# Mutations in an antibody Fv against an AsnC/Lrp family protein

The target is Transcription regulator AsnC/Lrp ligand binding domain-containing protein.

Target sequence: MPVLAFIFIECTVGKAKDVAKKIAKISGVRISHAVTGAYDTIALIEAPDVNALGTTVVSKIQAVPGVLRTSTNVVVE

Starting heavy chain (HC) and light chain (LC), each numbered sequentially: VH: QVQLQESGPGLVKPSETLSLTCTVSGFSVSDDDLHWVRQAPGKGLEWLGVIDYGFKTYYNTPFTSRLTISVDTSKNQFSLKLSSVTAADTAVYYCAREDLGALDHWGQGTLVTVSS VL: EIVLTQSPDFQSVTPKEKVTITCRASQSIDDDLHWYQQKPDQSPKLLIKHASTLLSGIPSRFSGSGSGTDFTLTINSLEAEDAATYYCQQDDSKPFTFGQGTKLEIK

Folding the sequences together gives this model.
Amino acid sequence: MPVLAFIFIECTVGKAKDVAKKIAKISGVRISHAVTGAYDTIALIEAPDVNALGTTVVSKIQAVPGVLRTSTNVVVE
Amino acid sequence: QVQLQESGPGLVKPSETLSLTCTVSGFSVSDDDLHWVRQAPGKGLEWLGVIDYGFKTYYNTPFTSRLTISVDTSKNQFSLKLSSVTAADTAVYYCAREDLGALDHWGQGTLVTVSS
Amino acid sequence: EIVLTQSPDFQSVTPKEKVTITCRASQSIDDDLHWYQQKPDQSPKLLIKHASTLLSGIPSRFSGSGSGTDFTLTINSLEAEDAATYYCQQDDSKPFTFGQGTKLEIK
């Protein structure tokens, strides 16, 4: 069964929109937007299982230039 | 060390199916988006399609009815099948790995000639 | 489909000179443009990703610039080994597309 998670992303200054656009192209990313507030970009991701979530999709998001830190928030309901 | 290697028949008859395999090492086919690109003799590069690491496929428009890209995780391979080939499909075929939109590793290429 | 148009198609250049190759996209692609070098009978080799990021191991005489629709690959002091065909490629949208190529020769 697929697993959903919200990824809260802190970006290098001025990079939030660029980061959101690059993340949106990653397979498994359903939503990616630059936002206001405590974080700079928020993504909603889908993975086939919890293992793929952390080792593949999140890792690809973390590799995007301008990503400083990520917080993975798995959907439970 | 990341490596990709194309294999398959070098000669295919018109109207038949061209079938190629890319054997991958240094990473898993389930970790990265994997592409096929071809180059007709003396011509430029033409993107054929991709299979993403979730195993969803996207094909270039002229090939949507003829092209199939698939993966075999147990052998760490991905494959190309192109049906109903003509002389226009004669080309060097490359497999390649994507890193955030750029194709950072390529196989050495294999020439496929379509001839009776 | 996004069309990439390179200029020039062909250039014959003296060693040590500065070479500029351009790539124009038919619509804005932000910095989603990559440059490849292909020598005869070899696979393409990625030189620059995301318009301006030079890959590790690529000589510093290579640089890339641009954003939106207009992109430039520069070889600051041409070496004999740089004789090759150069391609730009975009990933802003599928299908991925390549420019038609720019062939550089050494005089």
């Amino acid at each position: 069964m697929p697993v959903l998670a919200f990824i809260f992303i802190e970006c290098t200054v001025g990079k939030a929109k660029d980061v959101a656009k690059k993340i949106a192209k990653i397979s498994g990313v359903r939503i990616s937007h630059a936002v206001t507030g405590a974080y700079d970009t928020i993504a909603l991701i889908e993975a086939p299982d919890v293992n793929a979530l952390g080792t593949t999709v999140v890792s690809k998001i973390q590799a995007v230039p301008g990503v400083l830190r990520t917080s993975t928030n798995v959907v439970v309901e | 060390q990341v490596q990709l290697q194309e294999s398959g028949p070098g000669l295919v008859k018109p109207s038949e199916t061209l079938s190629l395999t890319c054997t991958v090492s240094g990473f898993s086919v389930s970790d990265d988006d994997l592409h096929w690109v071809r180059q007709a003799p003396g011509k430029g590069l033409e993107w054929l399609g991709v299979i993403d690491y979730g195993f969803k496929t996207y094909y270039n428009t002229p090939f949507t009815s003829r092209l199939t890209i698939s993966v075999d995780t147990s052998k760490n391979q991905f494959s190309l099948k192109l049906s109903s080939v003509t002389a226009a499909d004669t080309a060097v075929y490359y497999c390649a790995r994507e890193d955030l939109g750029a194709l950072d590793h390529w196989g050495q290429g294999t020439l496929v000639t379509v001839s009776s | 489909e996004i069309v990439l148009t390179q200029s020039p198609d062909f250039q014959s250049v003296t060693p040590k000179e500065k070479v500029t190759i351009t790539c124009r996209a038919s619509q804005s692609i932000d910095d989603d443009l990559h440059w490849y070098q292909q020598k005869p009978d070899q696979s393409p080799k990625l030189l620059i990703k995301h318009a301006s990021t030079l890959l590790s191991g690529i000589p510093s005489r290579f640089s890339g610039s641009g954003s939106g629709t207009d992109f430039t690959l520069t070889i600051n002091s041409l070496e004999a080994e740089d004789a090759a065909t150069y391609y730009c490629q975009q990933d802003d949208s599928k299908p991925f597309t390549f420019g038609q190529g720019t062939k550089l020769e050494i005089k």

All structures and outcomes described here are computed predictions, not experimental measurements.

## CDR-H1, CDR-L1 and CDR-H2 at target S27 and K21

Binding with HC D33S + LC D30E is predicted to worsen sharply. In the starting parent sequence, HC D33 grazes target S27, while LC D30 rests against target K21 and forms a salt bridge with it. The mutant cannot be placed reliably on the target, so its contacts cannot show which mutation is responsible.

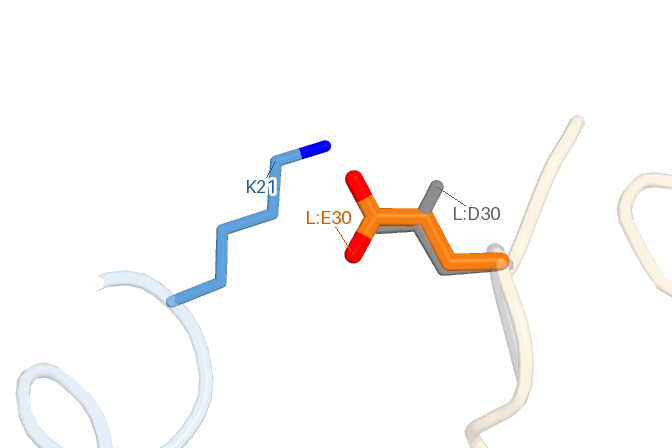
LC D30E near target K21, with the mutant laid onto the parent's pose (old side chain gray, new orange, target residues blue). The close-ups each come from a single predicted structure, whose polar contacts are dashed; some don't hold up in repeat predictions, and the text doesn't count them.

What HC D52H + HC G54T does to predicted binding is weaken it. Histidine still touches target S27 but lacks the aspartate's hydrogen bond, and HC position 54 only brushes S27 as either residue. The backbone hydrogen bond between LC D91 and target K25 also disappears. These polar losses may explain the decline, though neither mutation is isolated.

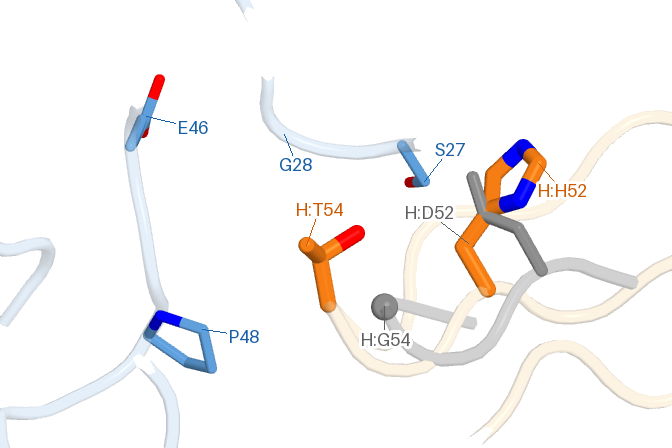
HC D52H + HC G54T with target S27, G28, E46 and P48.

## CDR-H3 and CDR-L1 along the target helices

The binder is changed by HC L100Q, and modelled binding is impaired. Leucine lies against a nonpolar patch formed by target I26, A63 and V64. Glutamine hydrogen-bonds to the target K60 backbone but retains only V64 from that patch, suggesting that a polar bond does not repay the lost hydrophobic contact.

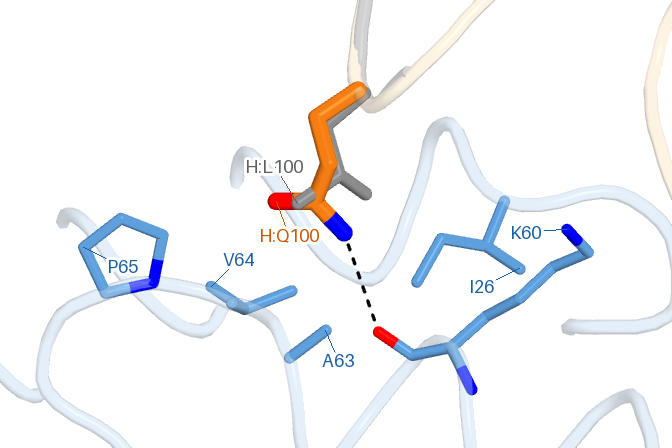
HC L100Q with target I26, K60, A63, V64 and P65.

With LC D31E, the predicted affinity for the target falls. The charge is conserved, yet the salt bridge to target K22 gives way to a glancing contact, perhaps because the extra methylene misplaces the carboxylate. HC D33 gains a hydrogen bond to target S27, but LC D91 loses its backbone bond to target K25.

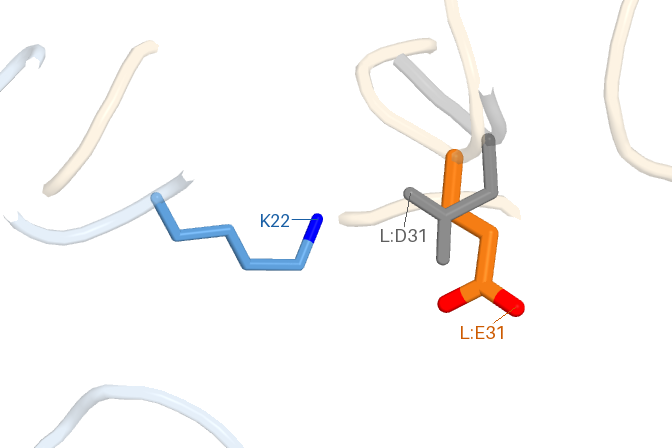
LC D31E beside target K22.

## CDR-H2 and the light-chain contacts with target K25

Binding with HC Y53L + LC D32W is expected to worsen greatly. In the parent sequence, HC Y53 hydrogen-bonds to the target S27 backbone and contacts S27, T56 and K60, while LC D32 pairs with target K22 and K25. The design yields no dependable pose. Losing the tyrosine ring, the negative charge or both could be the cause.

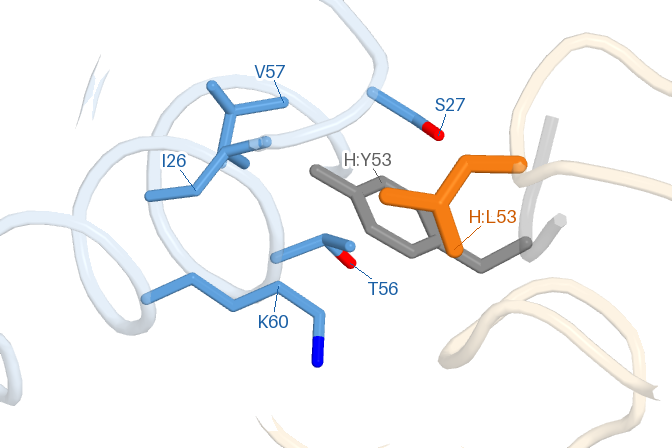
HC Y53L with target I26, S27, T56, V57 and K60.

HC Y53F + HC L103F leaves predicted binding about as it is. Phenylalanine at HC 53 loses the hydrogen bond to the target S27 backbone but keeps the tyrosine's other contacts and adds target V57, suggesting that the hydroxyl is dispensable. HC D33 replaces HC D52 as a hydrogen-bond partner of S27. HC position 103 makes no consistent target contact in either form, and neither mutation is kept.

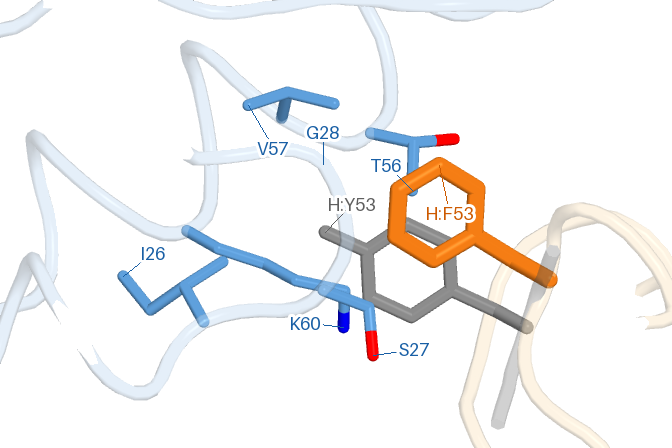
HC Y53F with target I26, S27, G28, T56, V57 and K60.

The binder is changed by HC F55G, with essentially no net effect on computed binding. Neither residue engages the target steadily, which probably explains why removing a whole ring is tolerated. The parent sequence is unchanged.

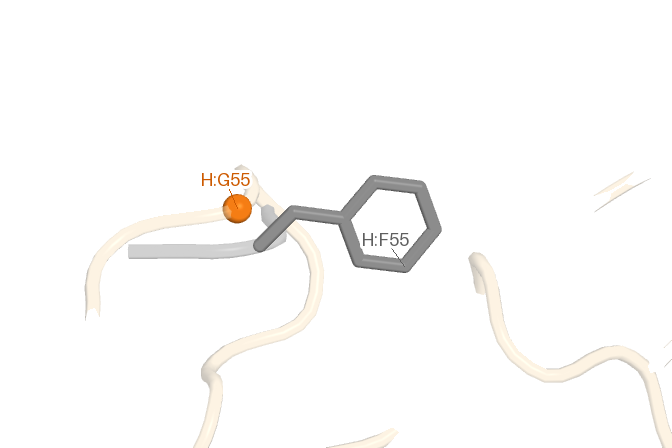
HC F55G, with no target residue near enough to draw.

With LC D91E, the modelled affinity falls. Aspartate holds target K25 through a salt bridge and a backbone hydrogen bond, whereas glutamate hardly reaches it. HC D52 also loses its hydrogen bond to target S27. Matching the lysine's charge appears insufficient without suitable geometry.

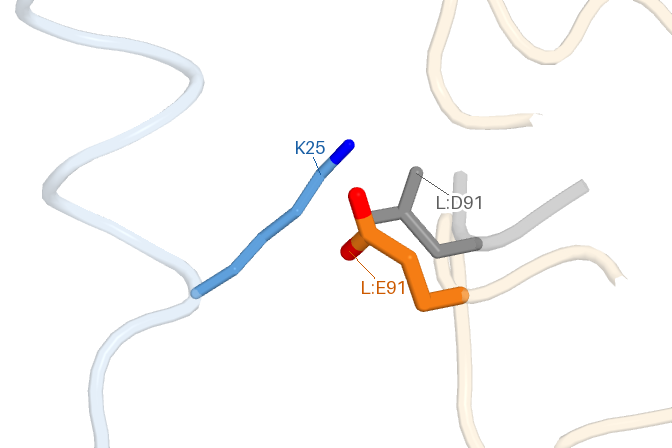
LC D91E beside target K25.

## CDR-H2 and CDR-H1 around the target S27 loop

Binding with HC Y53F + HC G54A is predicted to improve, and this design becomes the parent sequence. The ring gives up target K60 and the bond to the S27 backbone, and now lies against S27, G28, T56 and V57. HC A54 brushes target P48, where glycine brushed S27, and HC D33 again takes over hydrogen bonding to S27 from HC D52. Better nonpolar fit is a plausible cause. Because the earlier design containing HC Y53F is neutral, alanine may contribute, but it is not tested alone.

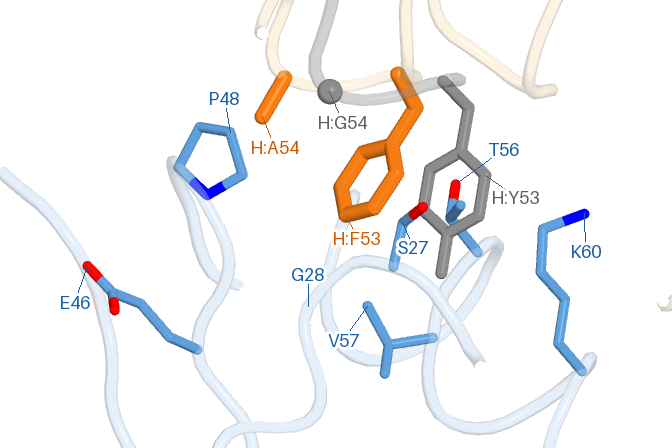
HC Y53F + HC G54A with target S27, G28, E46, P48, T56, V57 and K60.

What HC F53L does to the new parent's predicted binding is weaken it. Leucine touches target S27, T56 and K60 but misses G28 and V57, and HC D33 loses its bond to S27. New salt bridges from LC D32 and LC D92 to target K21 do not compensate. A flat ring seems to cover this surface better than a branched side chain.

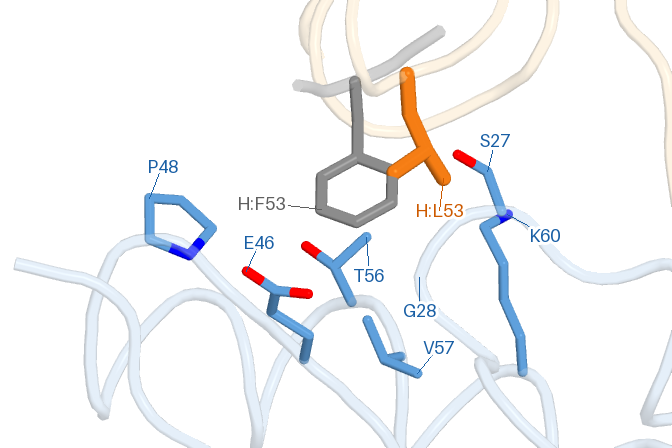
HC F53L with target S27, G28, E46, P48, T56, V57 and K60.

The binder is changed by HC D33S, and what follows for modelled binding is severe impairment. Aspartate hydrogen-bonds to target S27, while the shorter, neutral serine makes no lasting contact. HC L100 also leaves target A63, and LC D91 loses its backbone bond to target K25, although the light chain gains contacts with target K21. The aspartate may therefore help seat the wider interface.

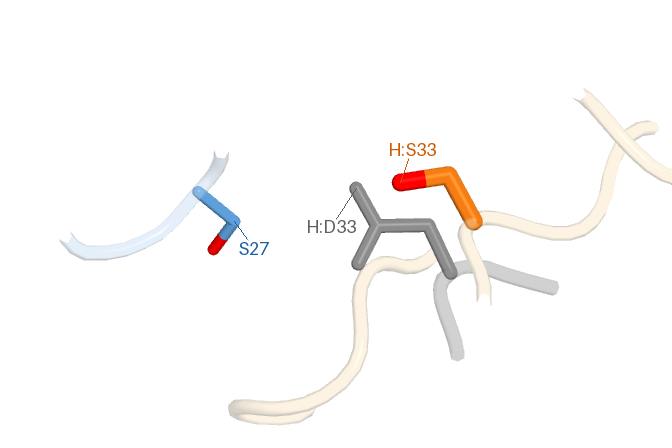
HC D33S beside target S27.

## The target lysine cluster and HC position 53

With LC D32Y, the expected affinity falls. Tyrosine lies along target K21, K22 and K25 and hydrogen-bonds to the K21 and K22 backbones, but sacrifices the aspartate's salt bridges to K22 and K25. The backbone bond and salt bridge that LC D91 makes with K25 pass to LC D92. Among these lysines, charge at LC 32 appears to be worth more than added surface.

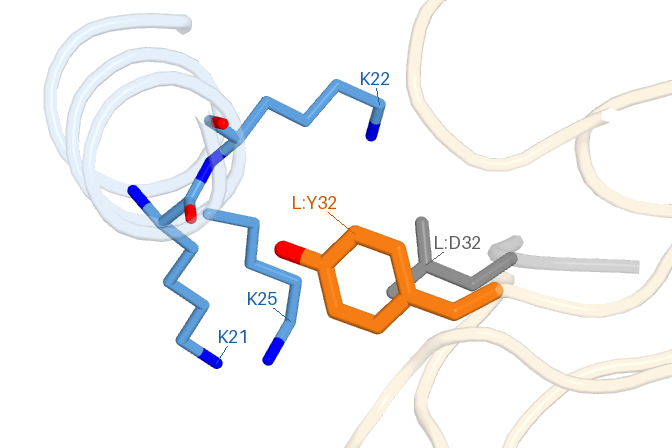
LC D32Y with target K21, K22 and K25.

Predicted binding with HC F53N worsens. Asparagine hydrogen-bonds to target S27 but gives up the ring's packing against S27, G28, T56 and V57. HC D33 and HC D52 lose interactions with S27, and HC L100 loses target A63. The light chain gains salt bridges to target K21, but LC D31 approaches the like-charged target D18. As with leucine, the missing ring is the likely cause.

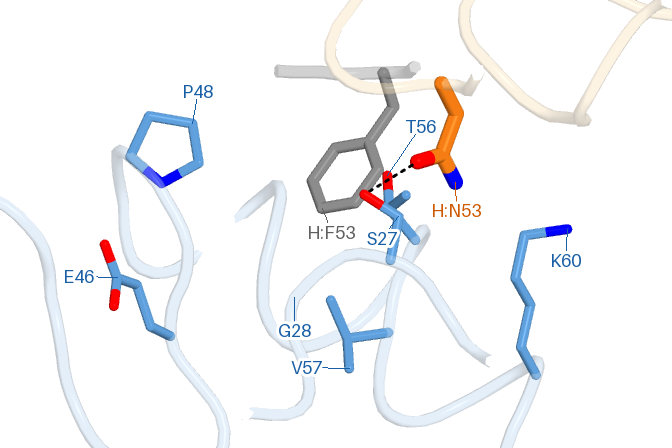
HC F53N with target S27, G28, E46, P48, T56, V57 and K60.

What LC D91W does to computed binding is strengthen it, and the mutation joins the parent sequence. Tryptophan forfeits the salt bridge to target K25 but keeps the backbone hydrogen bond and rests against the lysine, whose long aliphatic stem suits an aromatic face. Across the interface, HC F53 gains target A47 and P48, and HC D31 gains a backbone hydrogen bond to target T56. The benefit may combine local packing with better seating of the heavy chain.

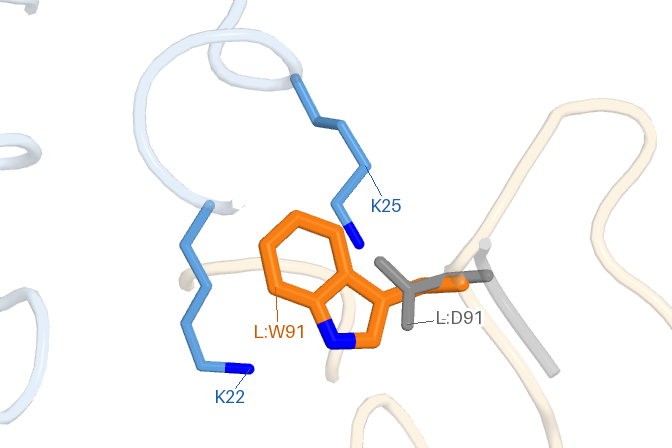
LC D91W with target K22 and K25.

## The target K60 region and the edge of CDR-L3

The binder is changed by HC L100H + LC D92E, and predicted binding is impaired. Histidine keeps leucine's contacts with target I26, K60 and A63 and hydrogen-bonds to the K60 backbone, but loses V64. LC position 92 only grazes target K25 before and after. HC D31 loses its bond to target T56 and HC F53 leaves target A47, suggesting a poorer heavy-chain fit.

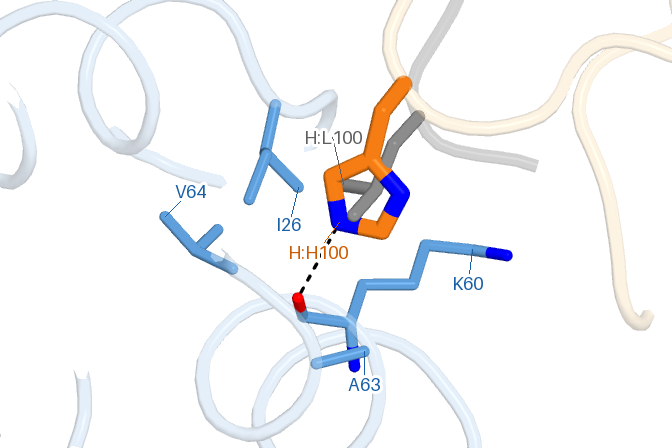
HC L100H with target I26, K60, A63 and V64.

With HC D32Y + HC L100E, the modelled affinity falls. HC D32's salt bridge to target K60 and HC L100's packing vanish, and neither replacement finds a steady partner. The binder shifts, bringing HC D52 into a salt bridge with target R30 and HC A54 against target E46 and A47, while LC D31 loses its bridge to target K22. A carboxylate is probably unsuited to the nonpolar patch, but either mutation could drive the loss.

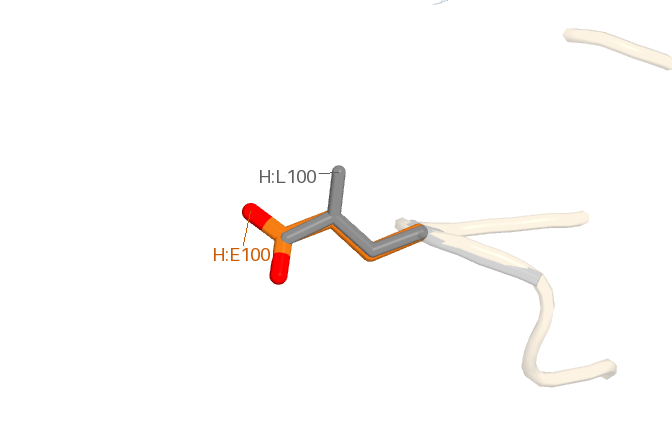
HC L100E, with the parent binder laid onto the new pose and no target residue near enough to draw.

Binding with LC D92E alone is predicted to hold. Glutamate turns a marginal contact with target K25 into a salt bridge without evident benefit, and the mutation is not kept. This points to HC L100H as the likely liability when the two are combined.

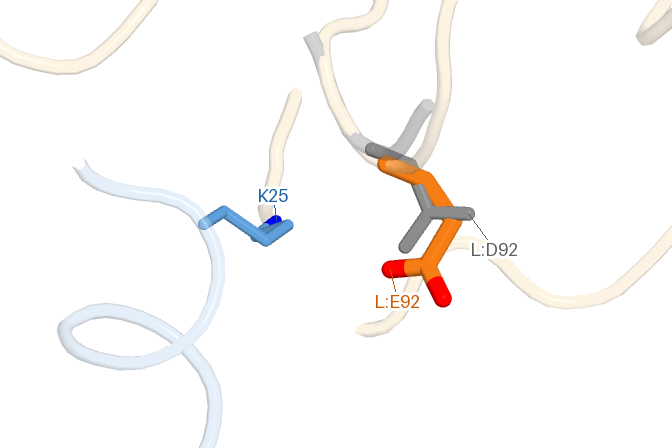
LC D92E beside target K25.

## The complete interface

The best design carries HC Y53F + HC G54A + LC D91W. Its predicted binding is far better than that of the starting sequence, and its interface is modelled with moderate confidence.

Final sequence: VH: QVQLQESGPGLVKPSETLSLTCTVSGFSVSDDDLHWVRQAPGKGLEWLGVIDFAFKTYYNTPFTSRLTISVDTSKNQFSLKLSSVTAADTAVYYCAREDLGALDHWGQGTLVTVSS VL: EIVLTQSPDFQSVTPKEKVTITCRASQSIDDDLHWYQQKPDQSPKLLIKHASTLLSGIPSRFSGSGSGTDFTLTINSLEAEDAATYYCQQWDSKPFTFGQGTKLEIK

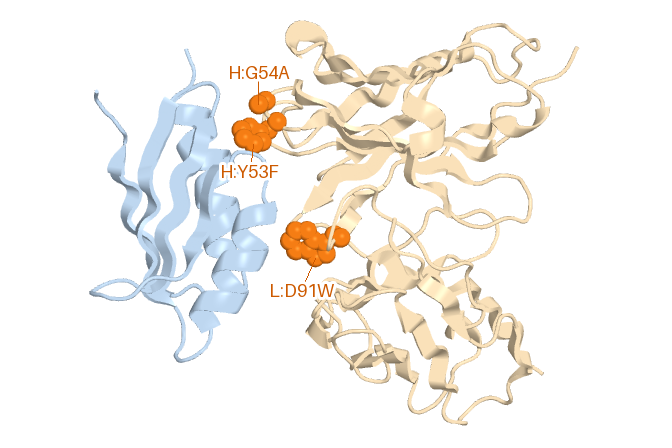
The final complex, with the target pale blue, the binder pale orange and the side chains of HC Y53F + HC G54A + LC D91W as orange spheres.

On the heavy chain, the predictions favor an aromatic ring at HC 53 to cover target S27, G28, T56 and V57, best as phenylalanine alongside alanine at HC 54. They also favor aspartate at HC 33 to hydrogen-bond with target S27, and hydrophobic leucine at HC 100 for target I26, A63 and V64. HC D32 pairs with target K60, though its contribution is not isolated.

On the light chain, they favor keeping the aspartates at LC 30, 31 and 32 opposite target K21, K22 and K25, with single-mutation support for LC 31 and 32. At LC 91 they favor tryptophan, which packs against K25 while preserving the backbone bond.

The predictions argue against serine at HC 33, leucine or asparagine at HC 53, polar or charged residues at HC 100, tyrosine at LC 32 and glutamate at LC 31 or 91. An added hydrogen bond or salt bridge does not by itself improve predicted binding to this target.